# Substitutions in a nanobody directed at toxin ParE1/3/4

Target, toxin ParE1/3/4 from Phyllobacterium: MNYRILFHPRAEQDLIDLHRYIQESAGTVRALAYLSAIKAFCMSLATFPERGTVRDDIMQGIRIIGFKRTVSVAFLVKSDTVLILGVFYGGRNIAHDTFEDRD

Starting nanobody, numbered sequentially along the chain: DVQLVESGGGLVQAGGSLRLSCAASGFTFSDAYMYWGRQAPGKGREWVSGISLAGIITAYASSVKGRFTISRDNAKNTLYLQMNNLKPEDTALYYCARGKGKYLATEEPPFDHWGQGTQVTVSS

The two are predicted to dock like this:
């Protein structure tokens, strides 16, 4: 069963911010490749989306899953959709106030 | 007041390319999901492509995927459609539209504004 993947506008902004960060540290080519890989990973949640760690303490039903040990993807699974709520670079503390305008 | 003004249409041979532009004014362009649609003579409107607020998430109708590329320049309040490998069935009035939804739509979304359109004619 394939779920439809949707990106919250703030998750899109997270991707832009991450792209800029990688571009400044590792150059344009690597940054574009990394952004593409993250988007492809998010799209892979269309199958078997009930992965990652459920973090009800942050937001009811939210799941956090790691990508390449450097990025965390936050998402919700609904009946036919996966809503990507955020994309965060390593070490960032993810708390309930991170998502106060994303639900 | 909201205005969407398309340009870049014309007559082109099959296999050719065109780049459409849509100049937007009267609203905060970067806060709106934007779309291209088209209408061929004697047919209903067809959703063609959509683009997210910052432009990094895009969607395409299956009939144009791989041939058309949507983009936007939020600093210039302009939406673009690069059309490559054009076919006679691409002949239509192309219009840009502003969507109302919270997320990018991948089928005919509820538009609240659209332009007059620009004619694209693809000859054999």
């Amino acid at each position: 069963m394939n779920y439809r993947i949707l990106f919250h506008p703030r998750a899109e902004q997270d991707l832009i911010d991450l792209h800029r960060y990688i571009q400044e540290s590792a150059g344009t080519v690597r940054a574009l490749a990394y952004l593409s890989a993250i988007k492809a990973f998010c799209m892979s949640l269309a199958t078997f989306p009930e992965r990652g760690t459920v973090r009800d303490d942050i937001m009811q039903g939210i799941r956090i899953i790691g990508f390449k040990r450097t990025v965390s993807v936050a998402f919700l699974v609904k009946s036919d959709t996966v809503l990507i709520l955020g994309v965060f670079y390593g070490g960032r503390n993810i708390a309930h106030d991170t998502f106060e305008d994303r639900d | 007041d909201v205005q969407l003004v398309e340009s870049g249409g014309g007559l082109v041979q099959a296999g050719g390319s065109l780049r459409l532009s849509c100049a937007a004014s009267g609203f905060t362009f970067s806060d709106a999901y934007m779309y291209w649609g088209r209408q061929a003579p004697g047919k209903g409107r067809e959703w063609v492509s959509g683009i997210s607020l910052a432009g990094i998430i895009t969607a395409y109708a299956s009939s144009v995927k791989g041939r058309f590329t949507i983009s936007r320049d939020n600093a210039k309040n302009t939406l673009y459609l690069q059309m490559n490998n054009l076919k006679p069935e691409d002949t239509a009035l192309y219009y840009c539209a502003r969507g109302k939804g919270k997320y990018l739509a991948t089928e005919e979304p509820p538009f609240d504004h659209w332009g007059q359109g620009t004619q694209v004619t693809v000859s054999s």

All structures and effects on binding described here were predicted by computation, and none was measured.

1. The nanobody substitutions Y33K, I56K and Y103R together gave a predicted loss. In the starting design, I56 lay against target E12 and L15, Y103 covered target L6, H8, P9 and L83, and Y33 only grazed the toxin. The mutant could not be placed reliably. Positive charges may have suited these partly nonpolar surfaces poorly, although no single substitution could be blamed.

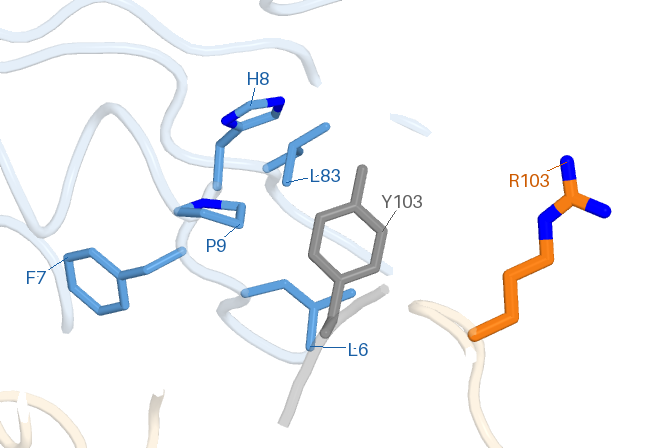
Y103R laid onto the earlier design's pose, with the old side chain in gray, the new one in orange and target L6, F7, H8, P9 and L83 in blue. These views use one predicted model apiece and draw its polar contacts as dashes; the text counts only contacts that most of the models share.

2. Pairing I56F with E108N was predicted to be beneficial, and this mutant became the working design. F56 kept the backbone hydrogen bonds to target E12 and K39 and extended the packing to I16, H19 and L35 on the target's helices. Binder L104 gained a main-chain hydrogen bond and packing with target F7, while binder A54 lost its packing. Because N108 only brushed target R4, the phenyl ring seemed the likelier contributor, but the two substitutions were not separated.

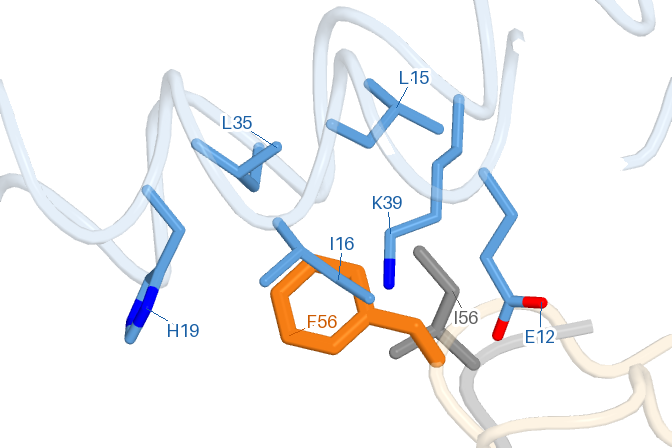
I56F among target E12, L15, I16, H19, L35 and K39.

3. A54S, Y103L and P110V brought a large predicted loss. Beforehand, the A54 backbone had bonded to target E12, Y103 had spanned target L6 through P9 and L83, and P110 had made no lasting contact. No dependable pose emerged for the mutant. Leucine may have been a poor replacement for the broad tyrosine ring, though either other substitution could have contributed.

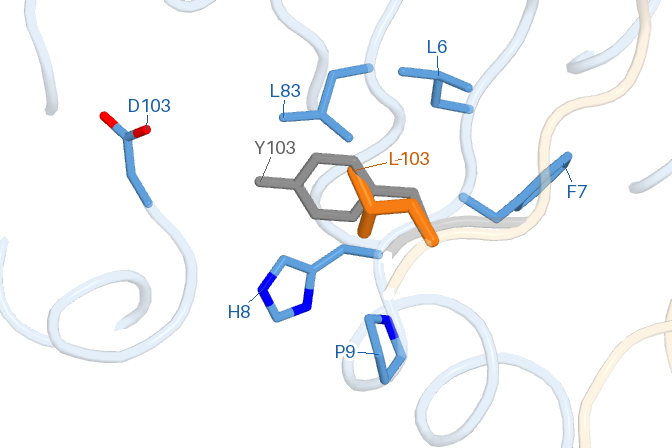
Y103L with target L6, F7, H8, P9, L83 and D103.

4. L104N alone was predicted to be strongly deleterious. The leucine had rested on target F7 while the two backbones shared a hydrogen bond, and with asparagine the complex had no reliable arrangement. Asparagine is close to leucine in size and offers the same backbone groups, so the result suggested a need for a nonpolar side chain beside F7.

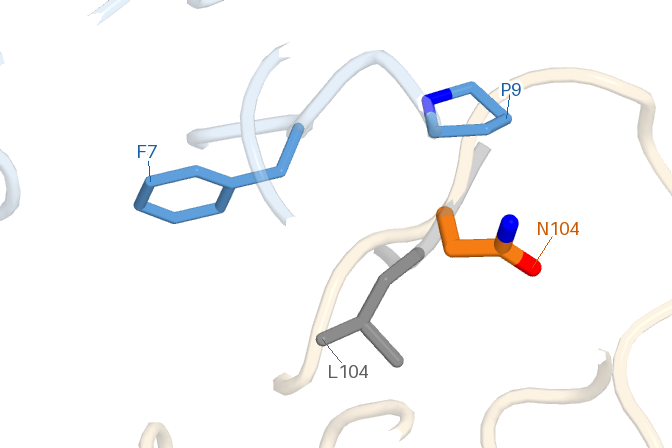
L104N beside target F7 and P9.

5. At the same position, L104F produced a large predicted gain and was carried forward. Phenylalanine made the same main-chain hydrogen bond and packed against the same target residue, F7. The contacts alone therefore did not explain the size of the effect, although a closer fit between the aromatic rings was a plausible cause.

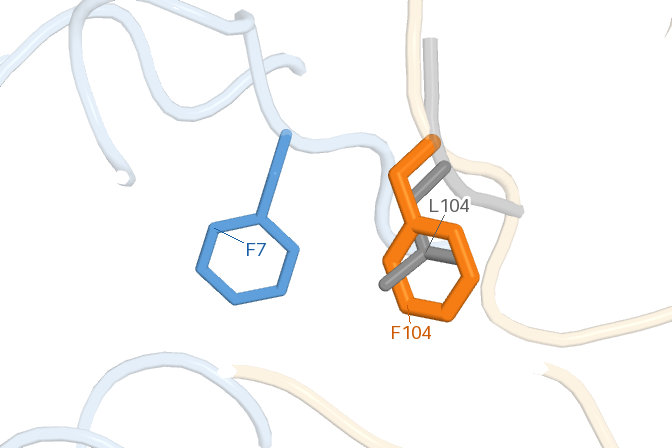
L104F beside target F7.

6. The mutant carrying F56Y and Y103K showed a large predicted loss. Y56 added a hydrogen bond to target H19 but gave up contact with L35. K103 still lay along target L6, H8 and L83, yet lacked the tyrosine's hydrogen bond to the backbone of target D103. The new hydroxyl may have disturbed the fit at 56, or flexible lysine may have packed less well than a ring.

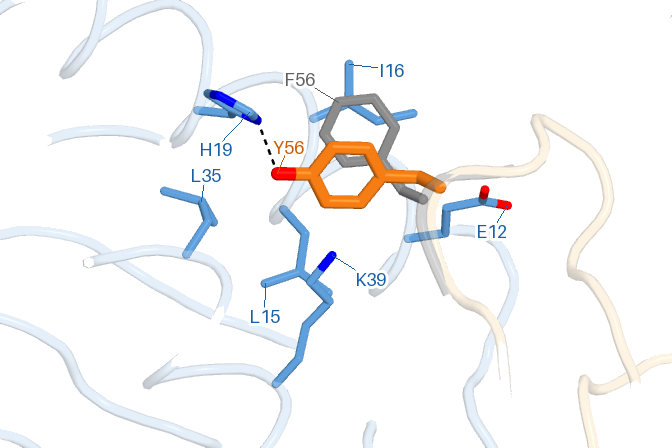
F56Y among target E12, L15, I16, H19, L35 and K39.

7. Combining A54S with F104L was predicted to be strongly deleterious. Serine bonded to target E12 through its side chain, but the backbone bonds from binder positions 53 to 56 to that glutamate disappeared. L104 kept its main-chain bond to target F7 without packing against it. New contacts with target P9 and R4 apparently could not offset the changes in both loops.

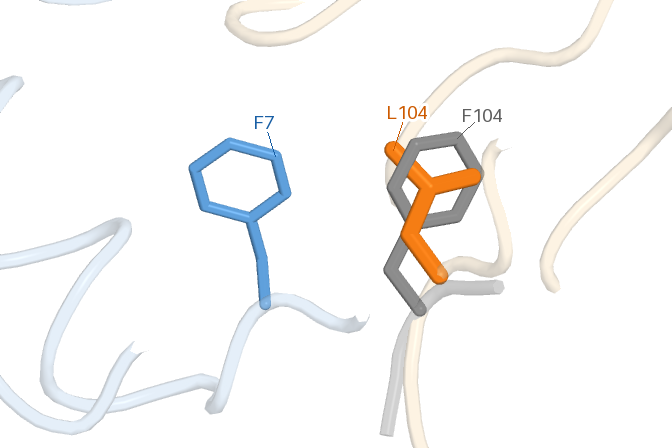
F104L next to target F7.

8. F56H with I57V led to a predicted loss. Histidine preserved the backbone hydrogen bonds but no longer packed against target L15, H19 or L35. Valine retained target F7 and lost the isoleucine's contacts with E12 and L15. Both positions thus withdrew from target L15, and poorer coverage of that nonpolar residue offered a possible explanation.

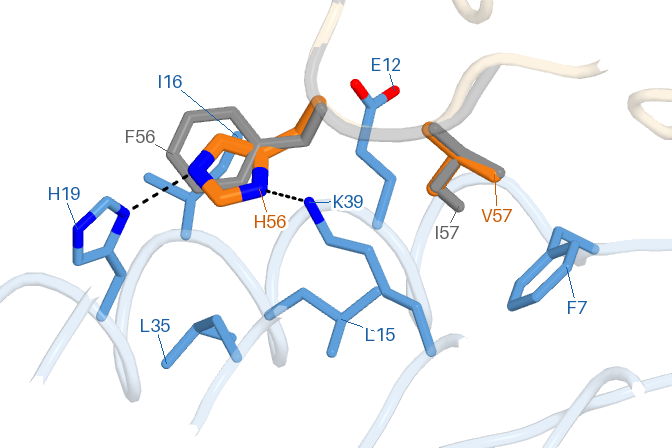
F56H and I57V with target F7, E12, L15, I16, H19 and L35.

9. For F56I, F104L and E107D together, the predicted loss was large. I56 fell short of target H19 and L35, and L104 only skimmed the target strand, losing both its hydrogen bond and its packing with F7. D107 exchanged a backbone bond to target R4 for a salt bridge, which appeared insufficient to compensate.

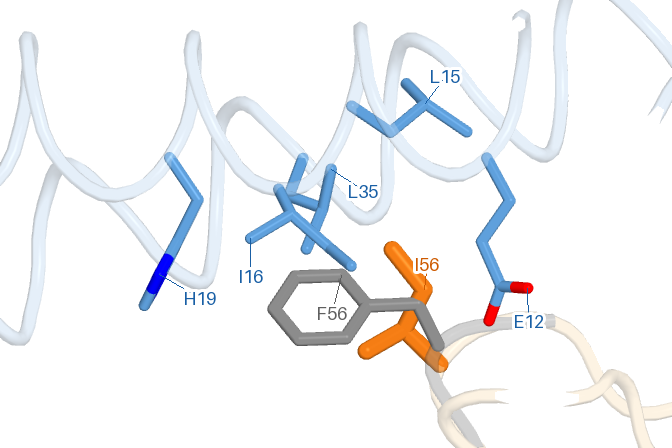
F56I among target E12, L15, I16, H19 and L35.

10. Introducing S52D, F56Y and A105R resulted in a large predicted loss. Aspartate replaced serine's hydrogen bond to target E12 with a nearby negative charge, while R105 touched target L6 but placed a positive charge near R4. Y56 bonded to target H19 yet lost its backbone bonds, and binder L53 and G55 also released target E12. Repulsion between like charges was a reasonable inference.

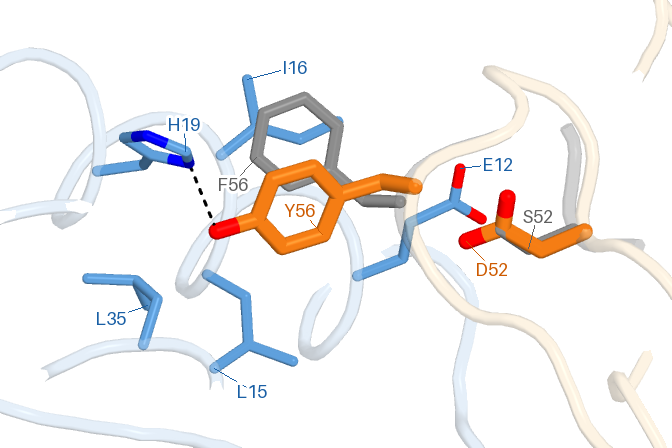
F56Y and S52D with target E12, L15, I16, H19 and L35.

11. F56W and I57F were jointly predicted to be deleterious. Tryptophan retained most of the phenylalanine's contacts but lost target L15, whereas F57 kept the isoleucine's partners and added target K39. These modest differences did not clearly explain the result, though adjacent enlarged side chains may have crowded each other.

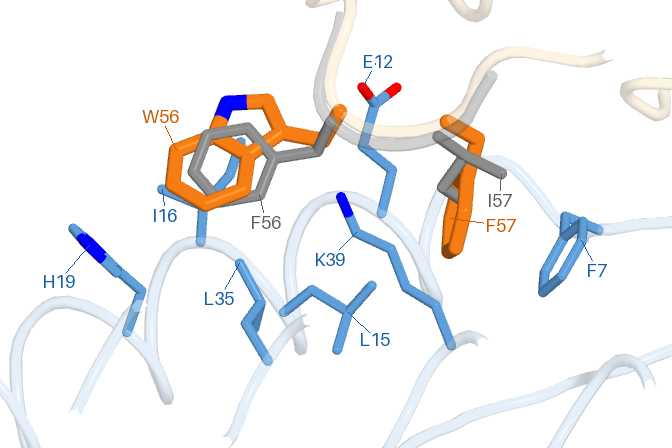
F56W and I57F with target F7, E12, L15, I16, H19, L35 and K39.

12. K100N, A105Y and F111I yielded a predicted gain, and all three entered the working design. Where alanine had scarcely reached the target strand, Y105 lay against R4 and L6, and binder N108 gained a backbone hydrogen bond to target R4. Positions 100 and 111 made no persistent contact before or after. Tyrosine, whose ring can pack against both arginine and leucine, was the most plausible contributor, but it was not tested alone.

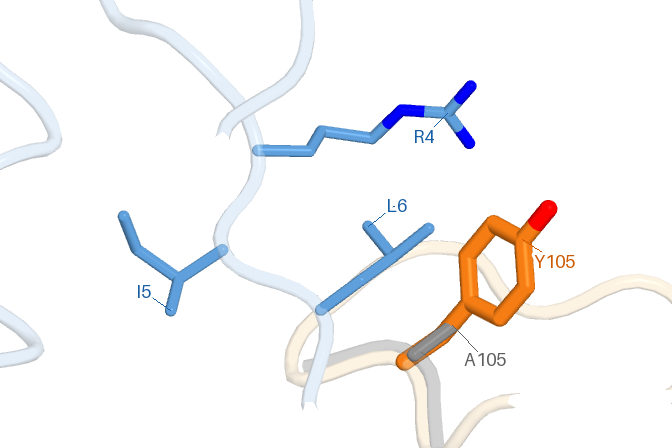
A105Y beside target R4, I5 and L6.

13. F56V was predicted to be neutral, and the working design retained phenylalanine. Valine lost target H19 and L35 but kept the backbone bonds to E12 and K39 and the packing with E12, L15 and I16. In this background, the ring's longer reach seemed dispensable.

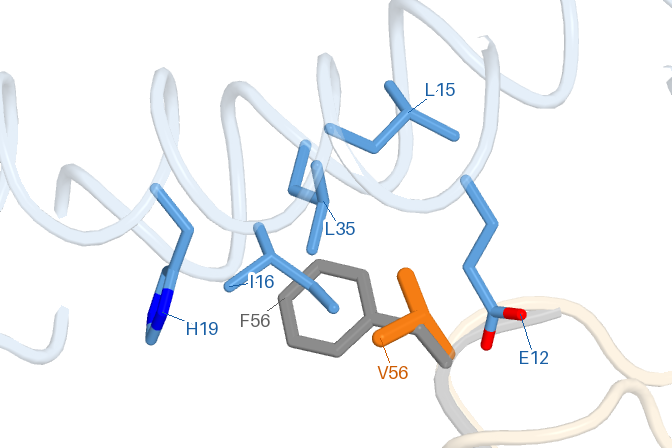
F56V among target E12, L15, I16, H19 and L35.

14. With G55S, Y103T and N108T came a large predicted loss. S55 lacked the glycine's backbone bond to target E12, perhaps because a side chain restricted the turn. T103 kept target L6 and L83, but neither it nor binder K102 packed against target H8 any longer. T108 preserved the backbone bond to target R4, making it the least likely cause.

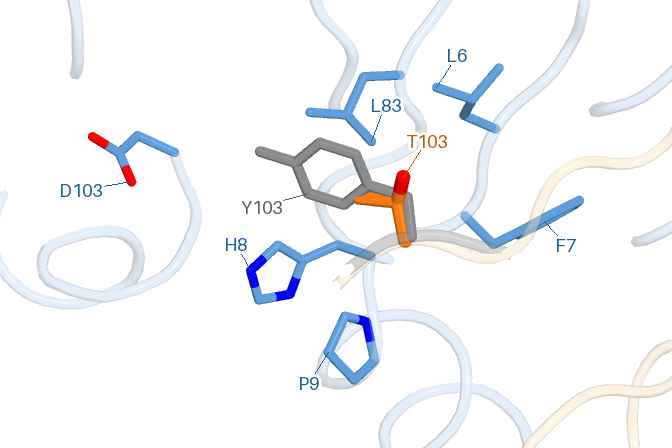
Y103T with target L6, F7, H8, P9, L83 and D103.

15. The K102Q and F104M mutant was predicted to be deleterious. Glutamine lost the lysine's packing against target H8 and only grazed P9. Methionine maintained both kinds of contact with target F7. The cost could have come from uncovering H8, from exchanging a rigid ring for a flexible chain, or from both.

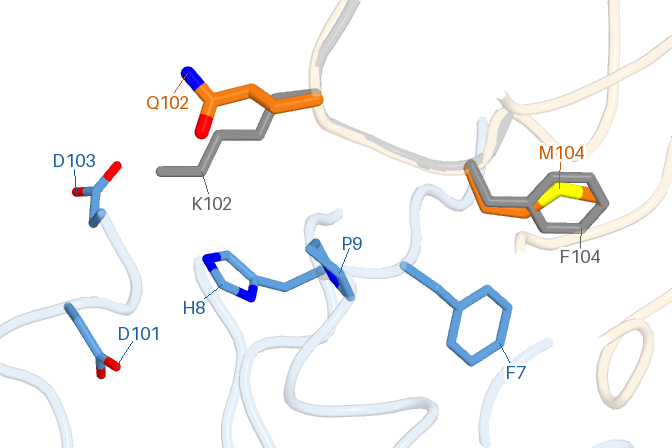
F104M and K102Q with target F7, H8, P9, D101 and D103.

16. F56L together with I57F incurred a large predicted loss. Leucine kept every partner except target H19, and F57 again added target K39, so the contacts did not account for the magnitude. Since valine had been tolerated at 56 and both mutants containing I57F had fared poorly, suspicion fell on the ring at 57, although its effect was never isolated.

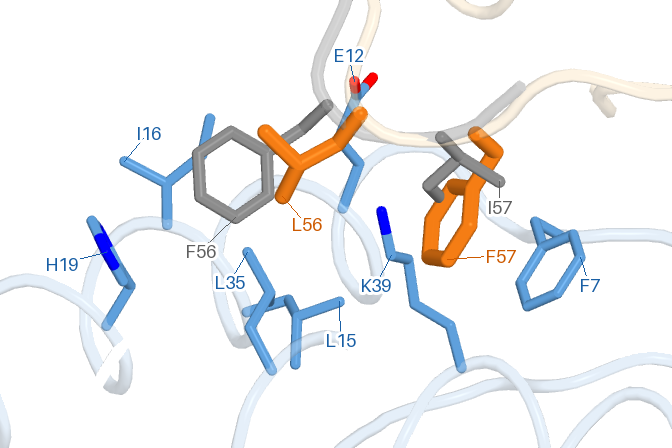
F56L and I57F with target F7, E12, L15, I16, H19, L35 and K39.

17. N108D left predicted binding essentially unchanged and was not adopted. Both residues bonded to target R4 through the binder's backbone, which probably made the side chain unimportant. Despite its charge, aspartate formed no salt bridge with that arginine.

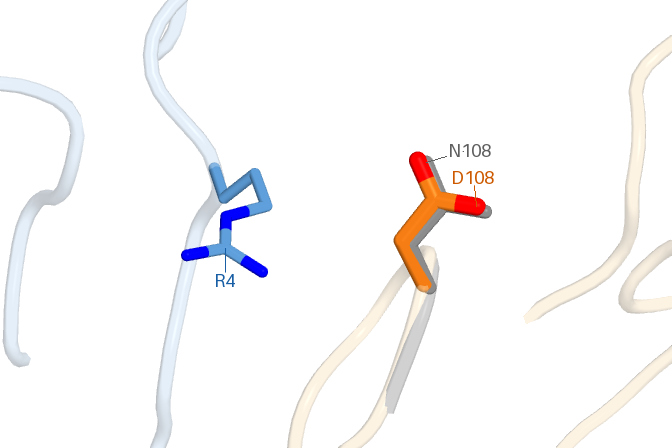
N108D beside target R4.

The best design was mutant 12, which carried I56F, K100N, L104F, A105Y, N108 in place of E108, and F111I. It showed a large predicted gain over the start, and its interface was modelled with confidence.

Final nanobody: DVQLVESGGGLVQAGGSLRLSCAASGFTFSDAYMYWGRQAPGKGREWVSGISLAGFITAYASSVKGRFTISRDNAKNTLYLQMNNLKPEDTALYYCARGNGKYFYTENPPIDHWGQGTQVTVSS

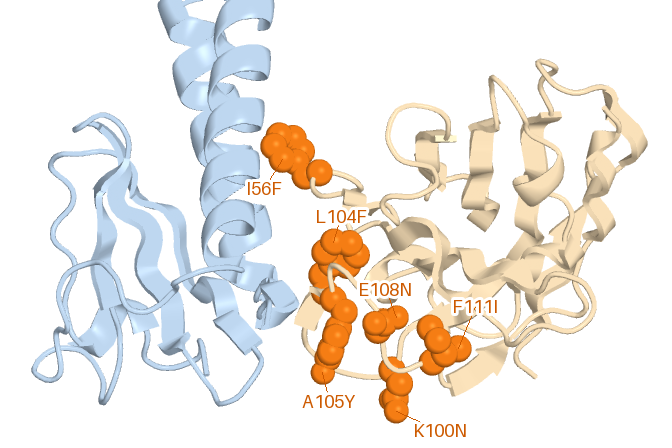
The final complex, with the target in pale blue, the binder in pale orange and the side chains that differ from the start as orange spheres.

The predictions favored a binder that engaged two neighboring surfaces. On the target's helices, CDR2 surrounded E12 with hydrogen bonds from the S52 hydroxyl and the backbone of residues 53 to 56, with alanine and glycine retained at 54 and 55. Binder position 56 suited a nonpolar side chain covering target L15 and I16, either phenylalanine or, in the final background, valine, with isoleucine beside it at 57.

Along the target strand, CDR3 paired its backbone with I5 and F7 through binder T106 and F104. The predictions favored aromatic rings here: Y103 against target L6, H8 and L83, F104 against F7, and Y105 against R4 and L6, with binder K102 also covering H8. The evidence was clearest at 104, where single substitutions ranked phenylalanine well above leucine and leucine well above asparagine. The other cautions came from combined substitutions, which disfavored like charges near target E12 or R4, serine at 54 or 55, polar or charged side chains at 56, phenylalanine at 57 and replacement of Y103.